Biochemist: What are the two sequences?

Structural biologist: The target, a Streptococcus acetyltransferase or one domain of it: MTELEKMLAGHLYDASDPVLRQEREVARKQMANFNRELEPKKRSSILKEWLGQTGQDIYMEPHFVCDYGSNIYLGENFYANFNTTMLDVCEIHIGKNAMIGPNCQFLYL

The starting nanobody, numbered sequentially along its chain: QVQLVESGGGLVQPGRSLRLSCAASGYKYRINVMAWYRQAPGKQRELVASISIDGSTYYADSVKGRFTISRDNGKNTVYLQMNSLKPEDTAVYYCNVPRLRYWGQGTQVTVSS

Biochemist: And the site?

Structural biologist: It is largely helical, including the target's L4 to L8, P18 to K29 and K48 to W50, with loop residues such as Y68, S70 and N71 alongside. All structures and binding effects here are a prediction model's plausible guesses, not measurements.

Biochemist: The starting design is our baseline. What does Y58->D in the binder's CDR2 do?

Structural biologist: Predicted affinity is about the same, so Y58 stays. Aspartate still touches the target's P18 and adds a salt bridge to its R21, which may offset losing the ring.

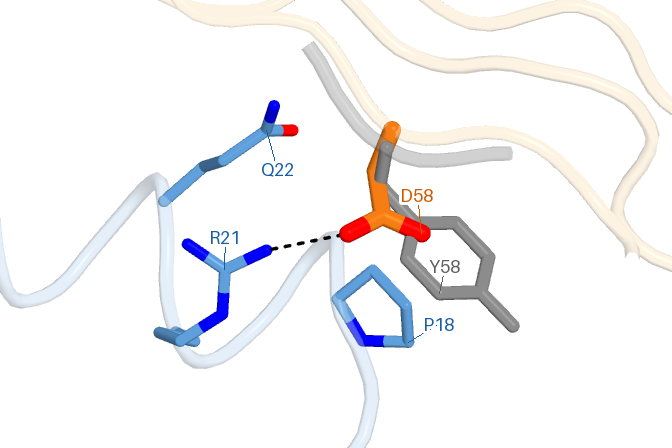
Y58->D beside target P18, R21 and Q22, with the old side chain gray, the new one orange and target residues blue. These views use one predicted model apiece and draw its polar contacts as dashes; the description keeps to bonds found in a majority of the models.

Biochemist: And R101->E, in CDR3?

Structural biologist: That is expected to hurt, and we keep R101. Arginine lies against the target's L8, hydrogen-bonds to N71 and pairs with E91. Glutamate only rests against the target's E5, and its negative charge probably suits neither E5 nor E91.

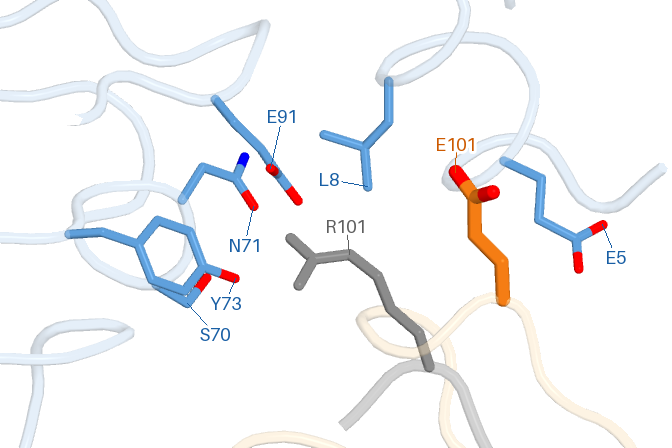
R101->E near target E5, L8, N71 and E91.

Biochemist: What about S50->P and S56->V in CDR2, together with R101->N?

Structural biologist: The set is computed to be neutral and is not kept. P50 trades serine's side-chain hydrogen bond to target Q22 for packing on P18, V19 and Q22, while both CDR2 positions retain backbone bonds to Q22. N101 gives up arginine's partners and bonds to target E5, as the binder's W103 loses its own bond there. Gains and losses may cancel.

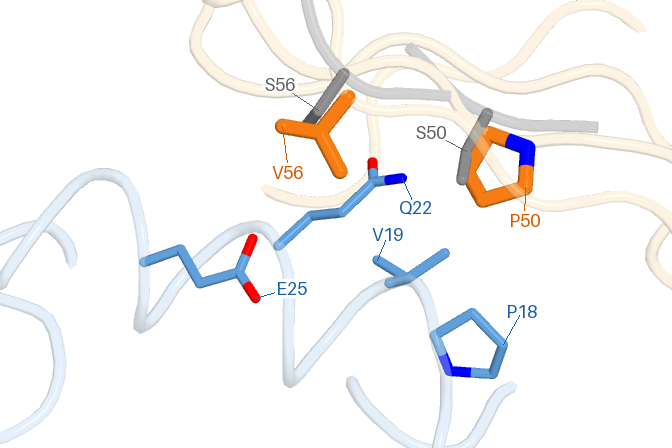
S50->P and S56->V near target P18, V19 and Q22.

Biochemist: What happens with R99->F in CDR3?

Structural biologist: Predicted affinity is higher, and F99 enters the baseline. Arginine touches the target's S70 and hydrogen-bonds to the backbone of W50 and L51. Phenylalanine instead settles among target L4, M7, L8, E23, Y68, S70 and N71. Burying a ring in that partly hydrophobic pocket seems worth more than the lost bonds.

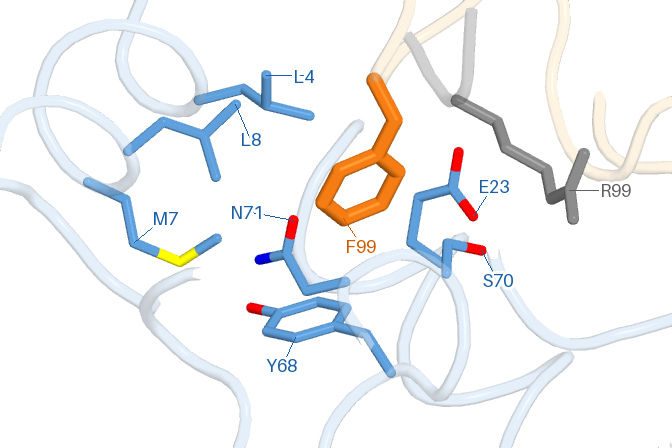
R99->F among target L4, M7, L8, Y68 and S70.

Biochemist: Then F99->L?

Structural biologist: It is computed to be unfavorable, so F99 remains. Leucine is also hydrophobic, but of the ring's partners it retains only target S70. Presumably it lacks the reach and flat shape to fill the pocket.

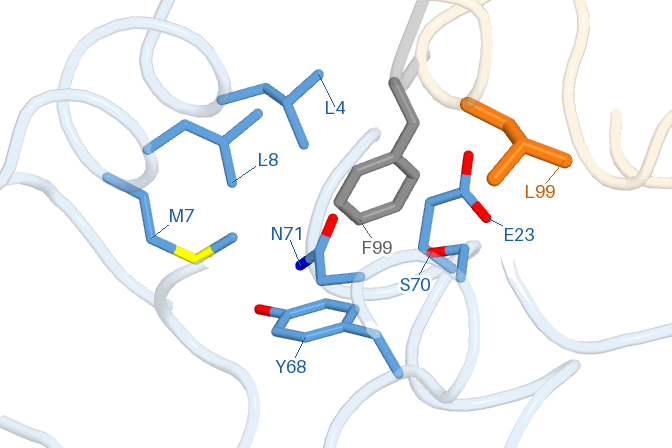
F99->L with target L4, M7, Y68 and S70.

Biochemist: How does V33->I in CDR1 fare?

Structural biologist: Predicted affinity is lower, and valine stays. Both residues sit against the target's Q22 and E23, so the contacts don't explain it. There may be little room for the extra carbon.

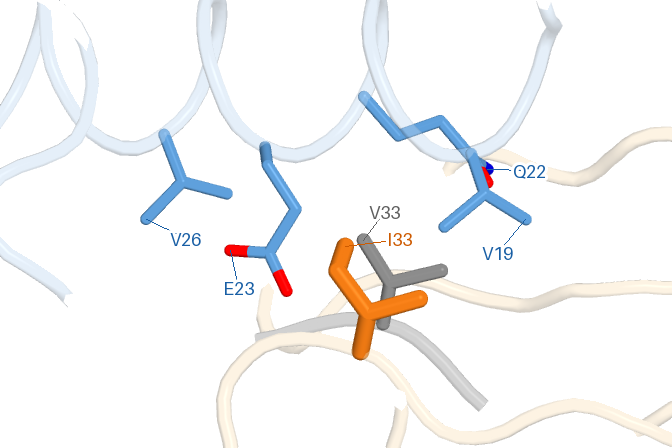
V33->I beside target Q22 and E23.

Biochemist: What does the binder's F99->Y do?

Structural biologist: It is expected to hurt and is dropped. Tyrosine touches target S70 and hydrogen-bonds to its backbone, but loses the rest of the pocket. The hydroxyl may be hard to accommodate where phenylalanine sits.

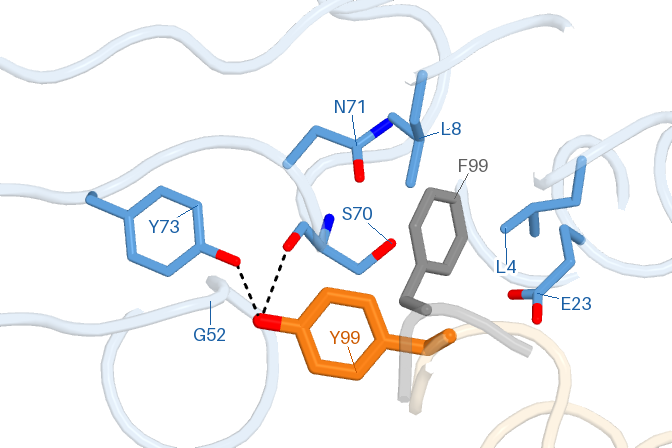
F99->Y near target L4, L8, S70 and N71.

Biochemist: And Y58->I, back in CDR2?

Structural biologist: Predicted affinity is much lower, so the baseline stands. Isoleucine touches target P18 and now Q22, but the binder's L47 comes off P18 and its I53 off V26. Despite new contacts from the binder's S52 and P98, the shift may leave a poorer fit.

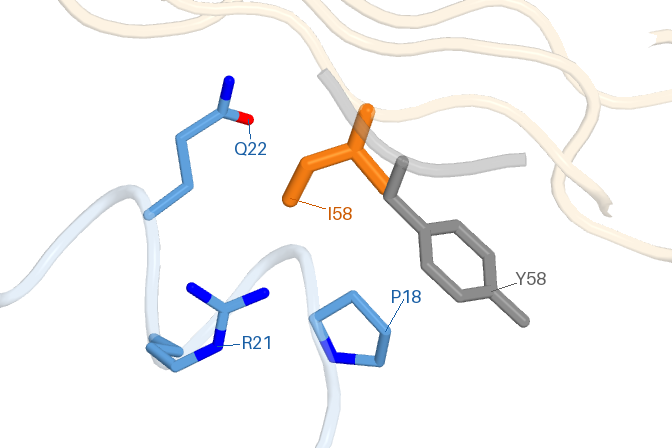
Y58->I with target P18, R21 and Q22.

Biochemist: What about S52->L in the same loop?

Structural biologist: That mutation is computed to be unfavorable, and we retain serine, which only grazes target Q22 and V26. Leucine presses against Q22 and E25, while the binder's I53 leaves V26 and its S56 loses a backbone bond to Q22. The bulk probably nudges the loop away.

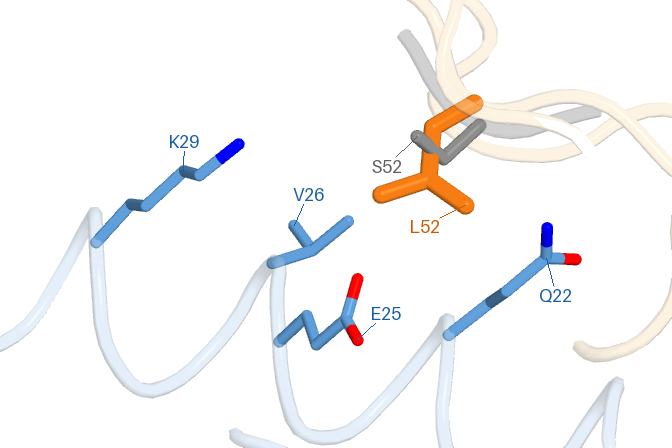
S52->L near target Q22, E25 and V26.

Biochemist: This round combines S52->G, D54->Y and Y58->R in CDR2. What is the outcome?

Structural biologist: They are expected to hurt badly and are discarded. The variant has no reliable predicted placement, so its contacts can't be read. It removes D54's salt bridge to target K29 and Y58's ring from target P18, but no single mutation can be blamed.

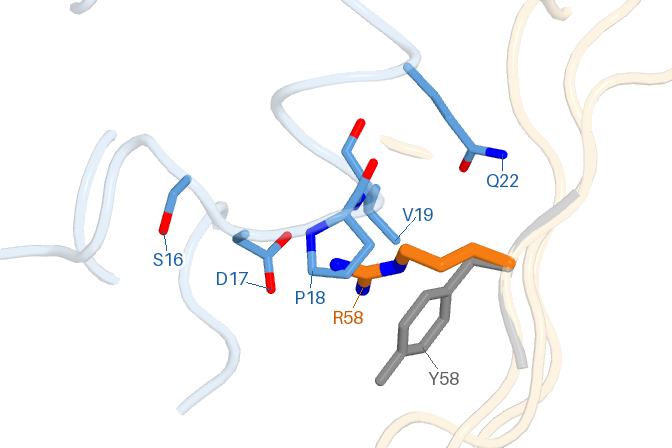
Y58->R, laid onto the earlier design's pose, near target D17, P18 and Q22.

Biochemist: And the binder's Y58->M, alone?

Structural biologist: It is computed to be strongly unfavorable, and Y58 stays. Methionine still meets target P18. The binder's R30 gains a salt bridge to target E49, but its I53 again leaves V26. Those changes hardly explain so large a drop.

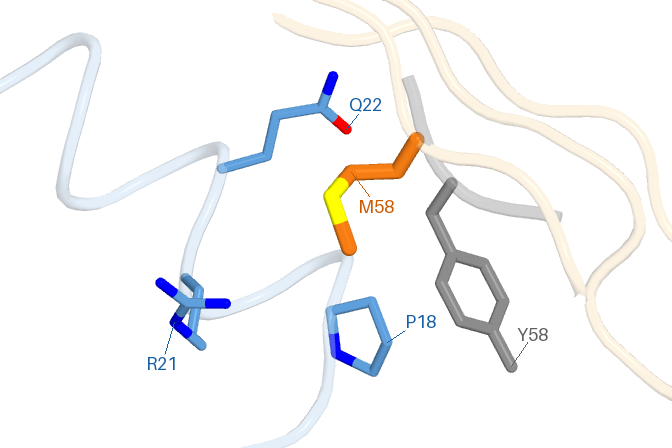
Y58->M beside target P18, R21 and Q22.

Biochemist: What does Y29->K in CDR1 do?

Structural biologist: It is expected to help and joins F99 in the baseline. Tyrosine simply leans on target E49. Lysine keeps that contact and hydrogen-bonds to the backbone of target K48 and L51, while the binder's R30 gains a backbone bond to E49. An amine plausibly suits the exposed carbonyls at this helix end.

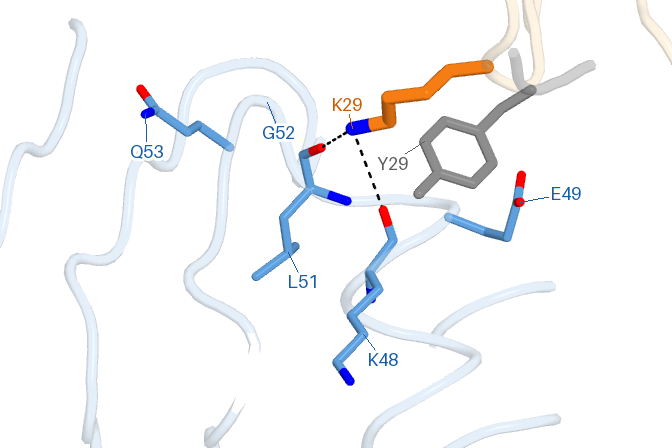
Y29->K with target K48, E49 and L51.

Biochemist: How about Y58->W in CDR2?

Structural biologist: Predicted affinity is essentially unchanged, so tyrosine remains. Either ring lies on target P18, and aromatic faces generally pair well with proline. This position may want a ring or a compensating interaction like aspartate's salt bridge, and isoleucine and methionine offer neither.

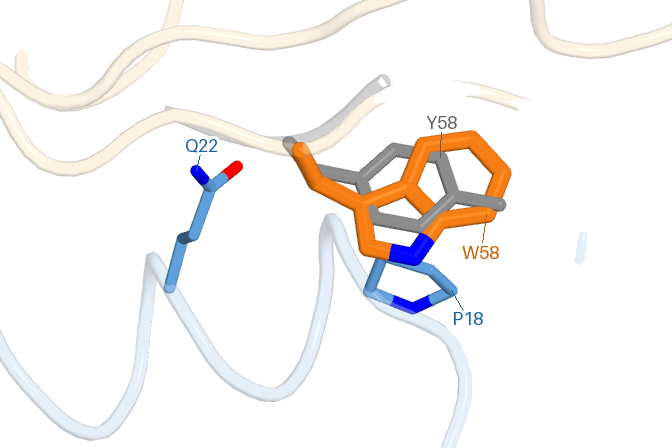
Y58->W beside target P18 and Q22.

Biochemist: And P98->K in CDR3?

Structural biologist: Predicted affinity is far lower, and we keep P98. Proline rests on target V19, whereas lysine finds no lasting partner. The binder's R30, N32 and S50 lose hydrogen bonds to target E49, S70 and Q22 respectively, though its S56 gains one to Q22. Proline's rigidity may hold CDR3 in a shape the wider interface depends on.

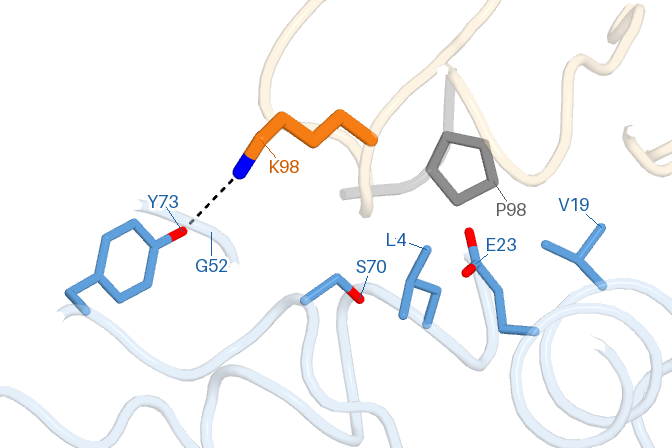
P98->K near target L4, V19 and E23.

Biochemist: What about R30->S and I31->P in CDR1, with S50->N in CDR2?

Structural biologist: Together they are computed to be favorable, and all are carried forward. S30 gives up arginine's backbone bond to target E49 and now just brushes it. Position 31 has no stable contact before or after. N50 loses serine's backbone bond to target Q22, but its side chain still bonds there, and it adds a bond to P18's backbone and contact with V19.

Nearby, the binder's I51 and S52 gain backbone bonds to Q22, and its N32 swaps a bond to target E23 for one to W50's backbone. Its I53 and D54 lose packing on target V26 and K29. The rearranged hydrogen bonds may explain the gain, but no mutation can take sole credit.

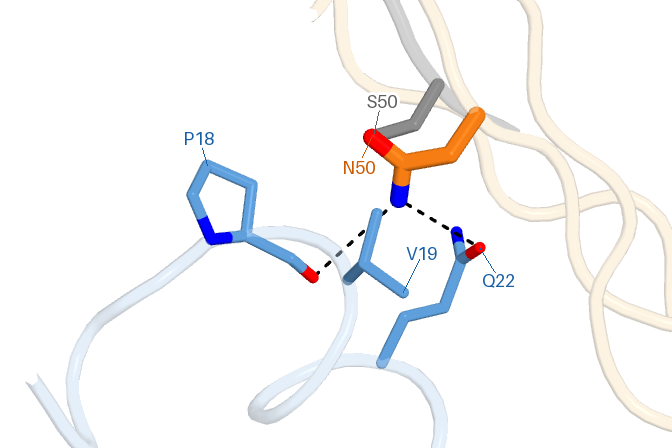
S50->N with target P18, V19 and Q22.

Biochemist: And F99->M in CDR3?

Structural biologist: It is expected to hurt, so phenylalanine stays. Like leucine, methionine keeps only target S70, losing L4, M7, E23, Y68 and N71. The binder's D54 regains packing on target K29, apparently too little to make up for the vacated pocket.

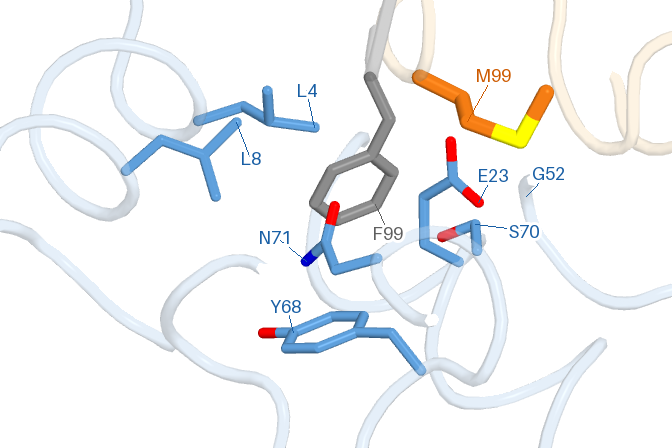
F99->M near target L4, E23, Y68 and S70.

Biochemist: Which design is best overall?

Structural biologist: The one carrying Y29->K, R30->S, I31->P, S50->N and R99->F. Its predicted affinity is far higher than at the start, and its interface is confidently modelled.

Its sequence is: QVQLVESGGGLVQPGRSLRLSCAASGYKKSPNVMAWYRQAPGKQRELVANISIDGSTYYADSVKGRFTISRDNGKNTVYLQMNSLKPEDTAVYYCNVPFLRYWGQGTQVTVSS

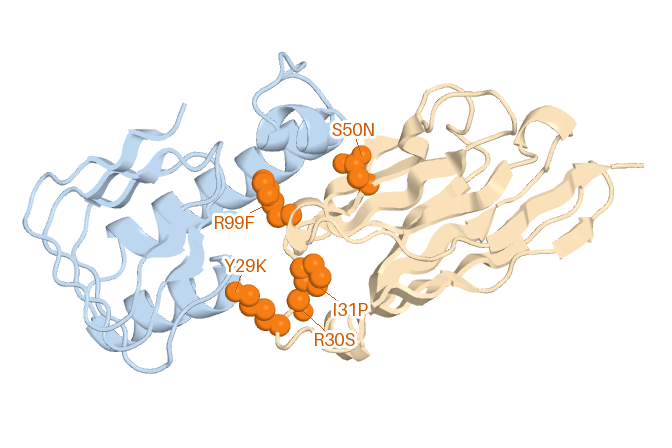
The final complex, with the target pale blue, the binder pale orange and the side chains that differ from the start as orange spheres.

Biochemist: So what does this target want from a binder?

Structural biologist: The predictions favor phenylalanine at binder position 99, filling the pocket around target L4, M7 and Y68, with proline before it on V19. They favor lysine at binder 29 for the backbone of target K48 and L51, valine at 33, and tyrosine or tryptophan at 58 over target P18, where aspartate is also tolerated in the starting design.

Target Q22 anchors CDR2 through hydrogen bonds from the binder's N50, I51, S52 and S56, although N50's value is seen only alongside S30 and P31. The binder's D54 and R101 pair with target K29 and E91, though neither bridge is shown to be essential.

On the binder, the predictions argue against leucine, methionine or tyrosine at 99, isoleucine or methionine at 58, extra bulk at 33 or 52, lysine at 98 and a negative charge at 101.